# Mutating a nanobody against a carrier domain-containing protein

The starting design is a 118-residue nanobody that sits across a helix and neighboring loops of its target, a carrier domain-containing protein from candidate-phyla bacteria.

Target sequence: MRRAAGTGPAFMTDRDALLEALRAIVARVAGPTRAPAGDMGAETPLTEGGWWLDSVELLEVIVACETEFGITFEPASDLVDDAFRTLGTLAAVIQTKNPELSRA

Starting nanobody: QVQLVESGGGLVQAGGSLRLSCAASRSDVEIVLFGWYRQAPGKQRELVADILLGGFTRYADSVKGRFTIARDNAKNTAYLQMNSLKPEDTAVYYCNAIILRNFREQLWGQGTQVTVSS

Numbering runs sequentially along each chain, with no antibody scheme. All three binder CDRs converge on Leu59 in the target helix, and each also reaches Pro75 in a target loop. At the start of the helix, binder Asp50 hydrogen bonds to target Ser55, and binder Arg58 forms a salt bridge with target Asp54.

Every structure here is computed, and every binding outcome is inferred from those models rather than measured. Each step mutates the parent, meaning the best nanobody so far.

## Step 1: Leu52 to Ile, Leu53 to Asp

In CDR2, Leu52 touches target Ser55, Leu58, Leu59 and Phe84, while Leu53 rests on target Pro75 and Ala76. The pair is predicted to weaken binding sharply. No reliable complex emerges, though a charge against that nonpolar loop patch is a plausible cost.

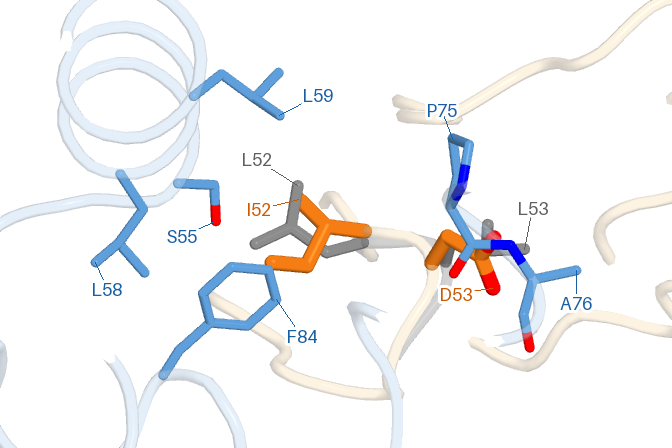
Leu52 to Ile and Leu53 to Asp on the parent's pose, with old side chains gray, new ones orange, and target residues including Leu59 and Pro75 blue. The close-ups each come from a single predicted structure, whose polar contacts are dashed; the text counts only contacts that most of the models share.

## Step 2: Leu100 to Phe, Phe103 to Ile

In CDR3, Leu100 meets target Pro75, and Phe103 covers target Leu59, Glu60 and Val63. Predicted affinity is higher, making this the parent. Phe100 adds target Ile62 and Ile103 keeps the helix contacts, although binder Glu30 loses a hydrogen bond to the target backbone. The ring may help by bridging helix and loop.

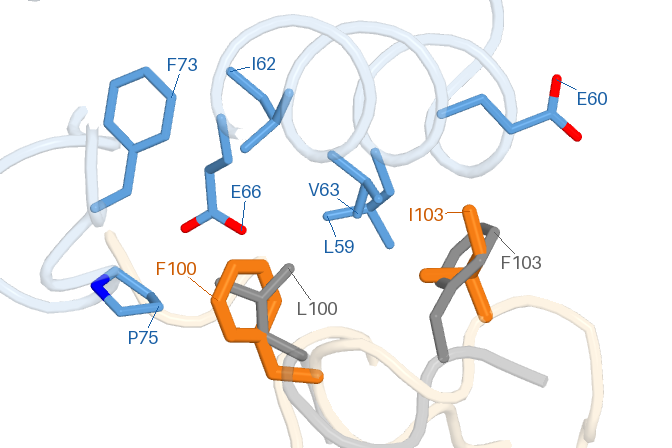
Leu100 to Phe and Phe103 to Ile beside target Leu59, Ile62, Val63 and Pro75.

## Step 3: Leu52 to Val, Phe100 to Met

Leu52 now lies against target Leu59 and Phe84, and Phe100 against target Ile62 and Pro75. Predicted affinity is lower. Val52 trades target Leu59 for Ser55, Met100 keeps only Pro75, and a salt bridge from binder Arg101 to target Glu66 disappears. Thinner coverage of the helix probably contributes.

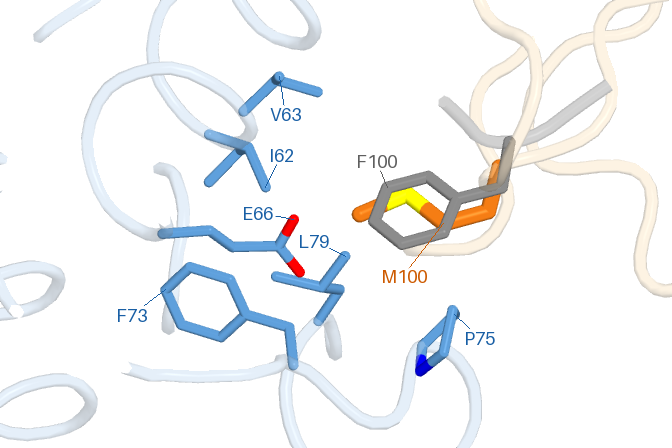
Phe100 to Met near target Ile62 and Pro75.

## Step 4: Phe56 to Val, Arg101 to Trp

Phe56 in CDR2 contacts target Thr47 and Leu58, and Arg101 in CDR3 pairs with target Glu66. These mutations are predicted to weaken binding greatly, leaving the nanobody's placement uncertain. Losing the aromatic surface, the charge pair or both could be responsible.

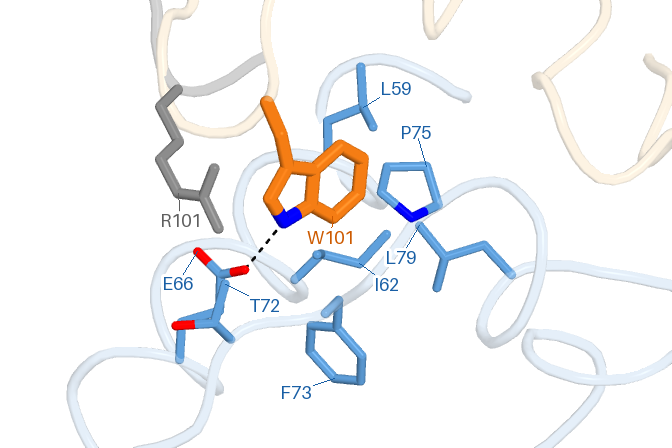
Arg101 to Trp near target Glu66 and Phe73.

## Step 5: Gly54 to Tyr, Ile103 to Phe

Gly54 in CDR2 grazes target Leu79, Val80 and Asp81, while Ile103 sits on target Leu59, Glu60 and Val63. Predicted affinity is far lower, with no dependable pose. Since the starting design accommodates Phe103, suspicion falls on the bulky tyrosine.

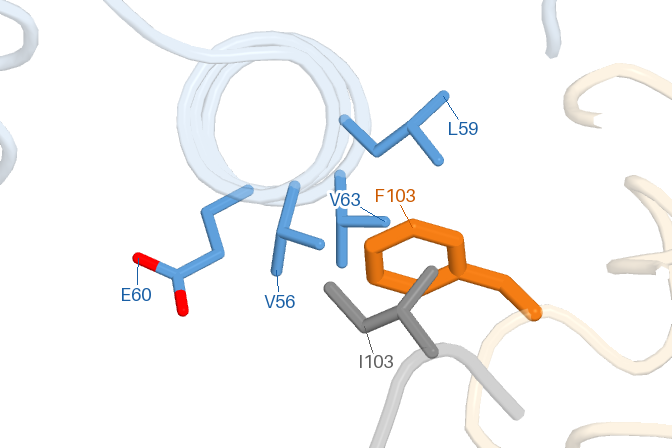
Ile103 to Phe beside target Leu59, Glu60 and Val63.

## Step 6: Val32 to Ala, Gly54 to Asp

Val32 in CDR1 touches target Leu59 and Pro75, and Gly54 skims the target loop around Val80. Predicted affinity is about the same, so the parent stays. Asp54 hydrogen bonds to the backbone of target Ala83 and Phe84 but lies near target Asp82, and Ala32 loses Pro75. Repulsion and reduced packing may cancel the new bonds.

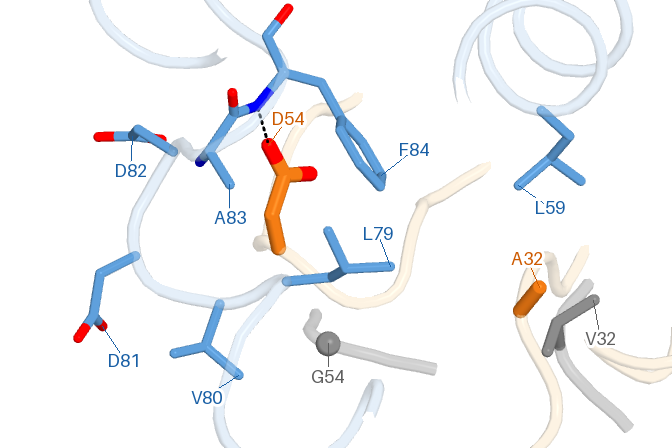
Gly54 to Asp and Val32 to Ala with target Leu59, Asp82, Ala83 and Phe84.

## Step 7: Leu33 to Trp, Arg101 to His

Leu33 in CDR1 leans on target Ser55 and Leu59, and Arg101 bridges to target Glu66. Modelled binding is much weaker, and no trustworthy interface remains. Tryptophan may crowd the helix, while the shorter, mostly neutral histidine is probably a poor partner for glutamate.

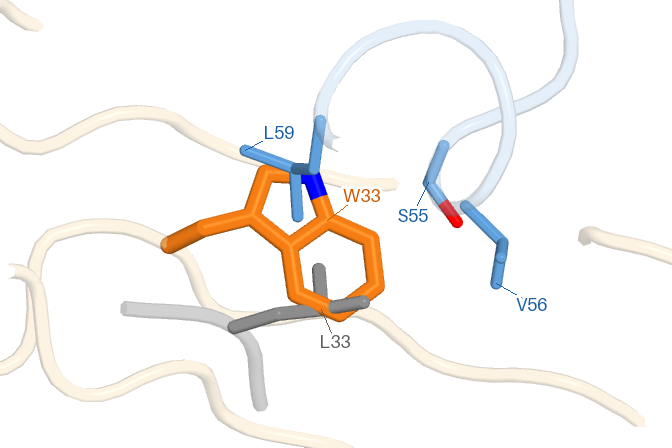
Leu33 to Trp near target Ser55, Val56 and Leu59.

## Step 8: Gly55 to Leu, Phe100 to Val

Gly55 in CDR2 just reaches target Asp81, while Phe100 spans target Ile62 and Pro75. Predicted affinity drops steeply. The pose is too uncertain to interpret, but valine may be too short to replace the ring.

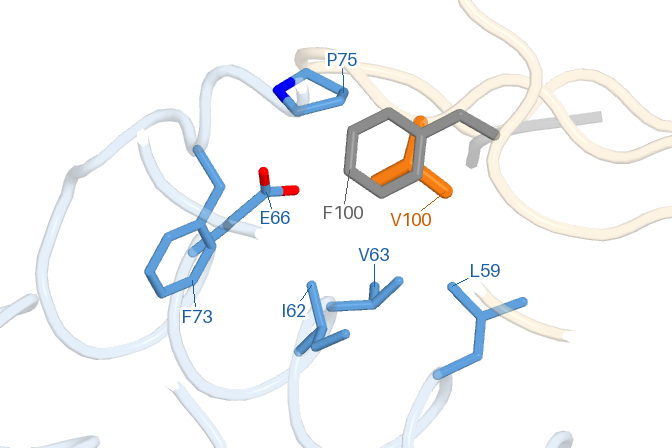
Phe100 to Val near target Ile62 and Pro75.

## Step 9: Arg101 to Glu, Ile103 to His

Arg101 offsets the charge of target Glu66, and Ile103 covers target Leu59, Glu60 and Val63. This combination is predicted to weaken binding severely and yields no settled complex. In the parent's geometry, it would put like charges together and a polar ring on a largely hydrophobic patch.

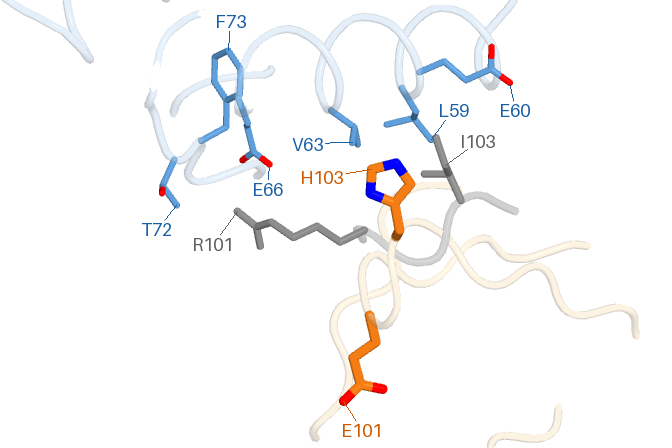
Arg101 to Glu and Ile103 to His on the parent's pose, near target Leu59, Val63 and Glu66.

## Step 10: Val32 to Phe, Phe100 to His

Val32 contacts target Leu59 and Pro75, and Phe100 contacts target Ile62 and Pro75. The variant has lower predicted affinity. Phe32 reaches the same partners as valine, whereas His100 makes no consistent contact, suggesting that this site prefers a less polar ring.

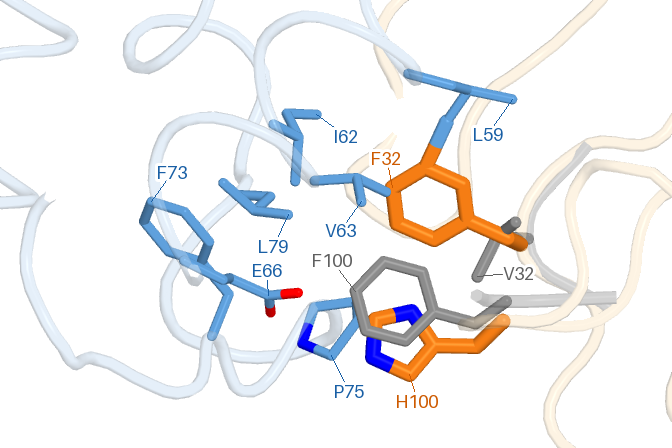
Phe100 to His and Val32 to Phe around target Leu59, Ile62 and Pro75.

## Step 11: Phe100 to Ile, Ile103 to Leu

Phe100 rests on target Ile62 and Pro75, with Ile103 on target Leu59, Glu60 and Val63. Predicted binding weakens greatly, without a reliable pose. Both replacements are hydrophobic, so side-chain shape seems to matter too.

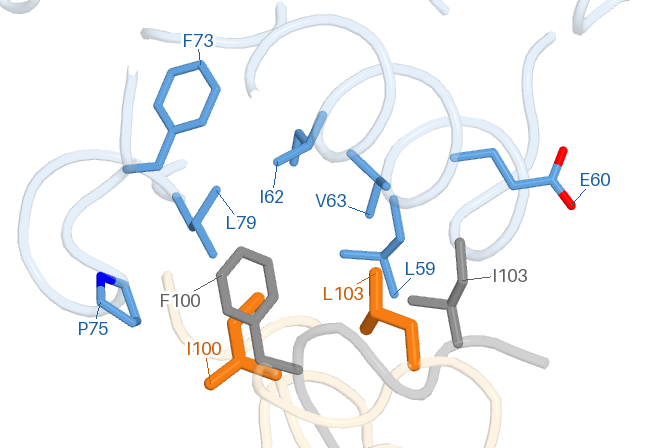
Phe100 to Ile and Ile103 to Leu near target Leu59, Ile62, Val63 and Pro75.

## Step 12: Leu53 to Phe, Arg58 to Tyr

In CDR2, Leu53 touches target Pro75 and Ala76, while Arg58 lies against target Asp54, now without its salt bridge. The pair is predicted to strengthen binding and is carried forward. Phe53 keeps the same partners, and Tyr58 only brushes target Ser55. An aromatic face may suit proline, but the contacts don't clearly explain the gain.

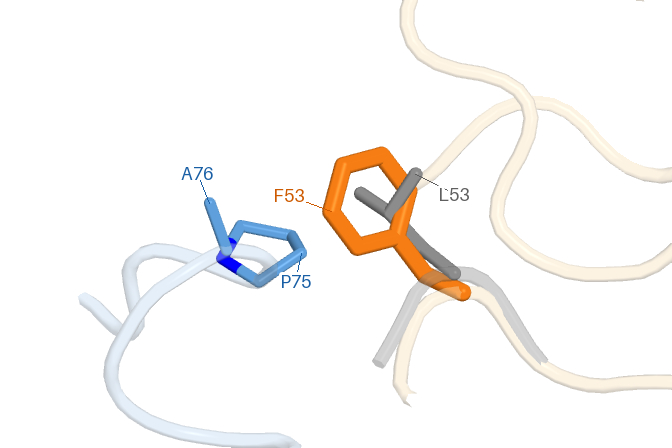
Leu53 to Phe beside target Pro75 and Ala76.

## Step 13: Glu30 to Tyr, Phe100 to Tyr

Glu30 in CDR1 and Phe100 both touch target Pro75, and Phe100 also meets target Ile62. Predicted affinity falls. Yet Tyr30 hydrogen bonds to the backbone of target Ala76, and Tyr100 to target Glu66, with extra packing from both. The contacts leave the loss unexplained, though burying hydroxyls may cost more than those bonds return.

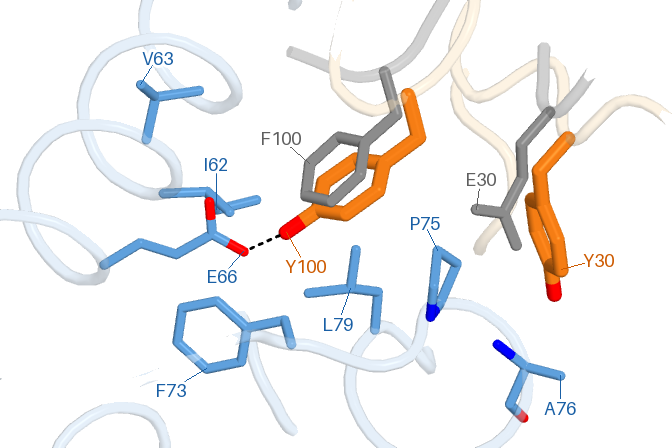
Phe100 to Tyr and Glu30 to Tyr with target Glu66, Pro75 and Ala76.

## Step 14: Gly55 to Val, Arg104 to Gly

Gly55 has no persistent contact in this parent, and Arg104 in CDR3 only grazes target Glu60. Predicted affinity rises, and both mutations are kept. Val55 lightly touches target Leu79 and Asp81, while Gly104 has no stable partner. The benefit may be indirect: binder Leu52 gains target Leu58, and binder Phe53 trades target Ala76 for Leu59 and Leu79.

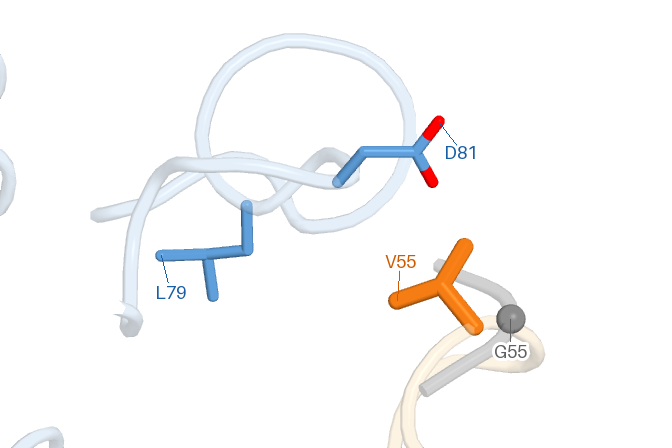
Gly55 to Val beside target Leu79 and Asp81.

## Step 15: Tyr58 to Glu, Phe100 to Tyr

Tyr58 brushes target Ser55, and Phe100 now covers target Leu59, Ile62 and Pro75. Predicted binding is essentially unchanged, so the parent stands. Glu58 hydrogen bonds to target Ser55, while Tyr100 bonds to target Glu66 but loses Ile62. The polar gains may merely offset desolvation and lost packing.

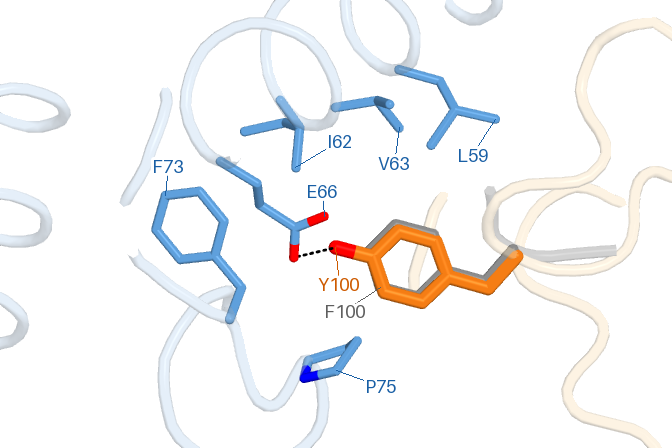
Phe100 to Tyr near target Leu59, Glu66 and Pro75.

## Step 16: Val32 to Ala, Ile99 to Pro

Val32 touches target Leu59, while Ile99 in CDR3 has no regular target contact. Together the mutations are predicted to strengthen binding, and this becomes the parent. Ala32 retains Leu59 and Pro99 stays off the interface, but binder Gly54 gains backbone hydrogen bonds to target Leu79 and Asp81. A smaller side chain and a stiffer CDR3 may let the loops settle differently, though neither effect is isolated.

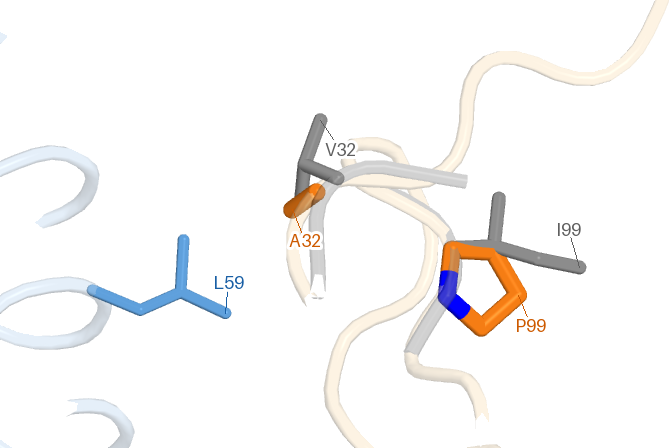
Val32 to Ala and Ile99 to Pro with target Leu59.

## Step 17: Leu52 to Phe, Ile98 to Leu

Leu52 sits on target Leu58 and Leu59, and Ile98 in CDR3 shares Leu59. Predicted affinity is much lower. Phe52 adds target Ile62 and Leu98 adds target Val56, but binder Phe53 loses Ile62 and the Gly54 backbone bonds vanish. Extra bulk may lever CDR2 away from the target loop.

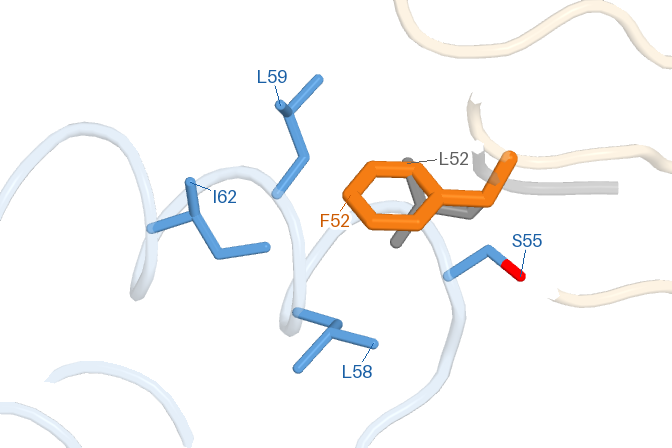
Leu52 to Phe beside target Leu58, Leu59 and Ile62.

## Step 18: Tyr58 to Phe, Ile103 to Thr

Tyr58 skims target Ser55, and Ile103 covers target Leu59, Glu60 and Val63. Predicted affinity holds roughly level, and the parent is retained. Phe58 remains peripheral and Thr103 keeps only Leu59, suggesting that its other helix contacts are dispensable here.

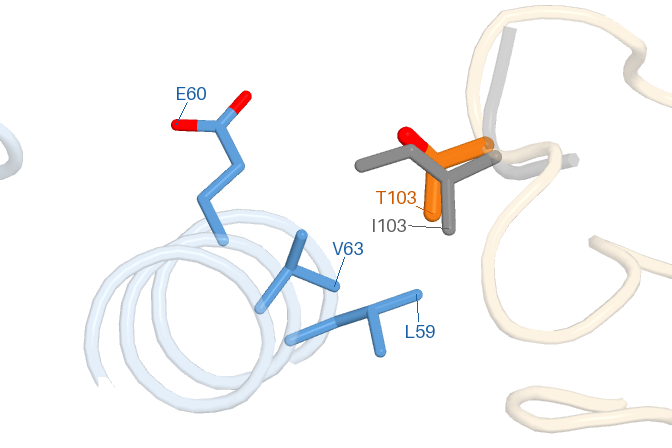
Ile103 to Thr near target Leu59, Glu60 and Val63.

## The resulting design

The best design comes from step 16, with far higher predicted affinity than the start. It carries Ala32, Phe53, Val55, Tyr58, Pro99, Phe100, Ile103 and Gly104.

Final nanobody: QVQLVESGGGLVQAGGSLRLSCAASRSDVEIALFGWYRQAPGKQRELVADILFGVFTYYADSVKGRFTIARDNAKNTAYLQMNSLKPEDTAVYYCNAIPFRNIGEQLWGQGTQVTVSS

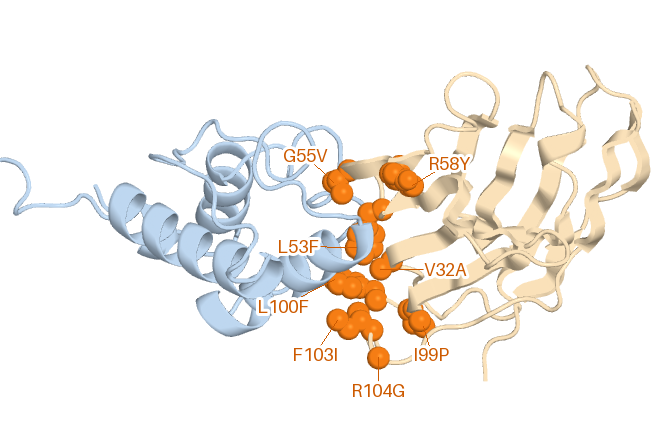
The final complex, with the target pale blue, the binder pale orange, and side chains that differ from the start as orange spheres.

## What this target wants from a binder

The predictions favor well-fitted hydrophobic cover over target Leu58, Leu59, Ile62, Pro75 and Leu79. The binder supplies it with phenylalanines at 53, 56 and 100, aliphatic side chains at 52, 55, 98 and 103, and a small residue at 32. Polar anchors surround that core: binder Asp50 to target Ser55, binder Arg101 to target Glu66, and the backbone of binder Gly54 to target Leu79 and Asp81. Binder position 58 appears tolerant.

Because the mutations come in pairs, single-position lessons are tentative. Still, the models argue against replacing the binder's Leu52 or Arg101, putting large aromatics at 33 or 54, charging 53, or exchanging Phe100 for an aliphatic residue or histidine. Added side-chain hydrogen bonds bring no net predicted gain in these variants, so the predictions favor preserving the hydrophobic fit and backbone pairing first.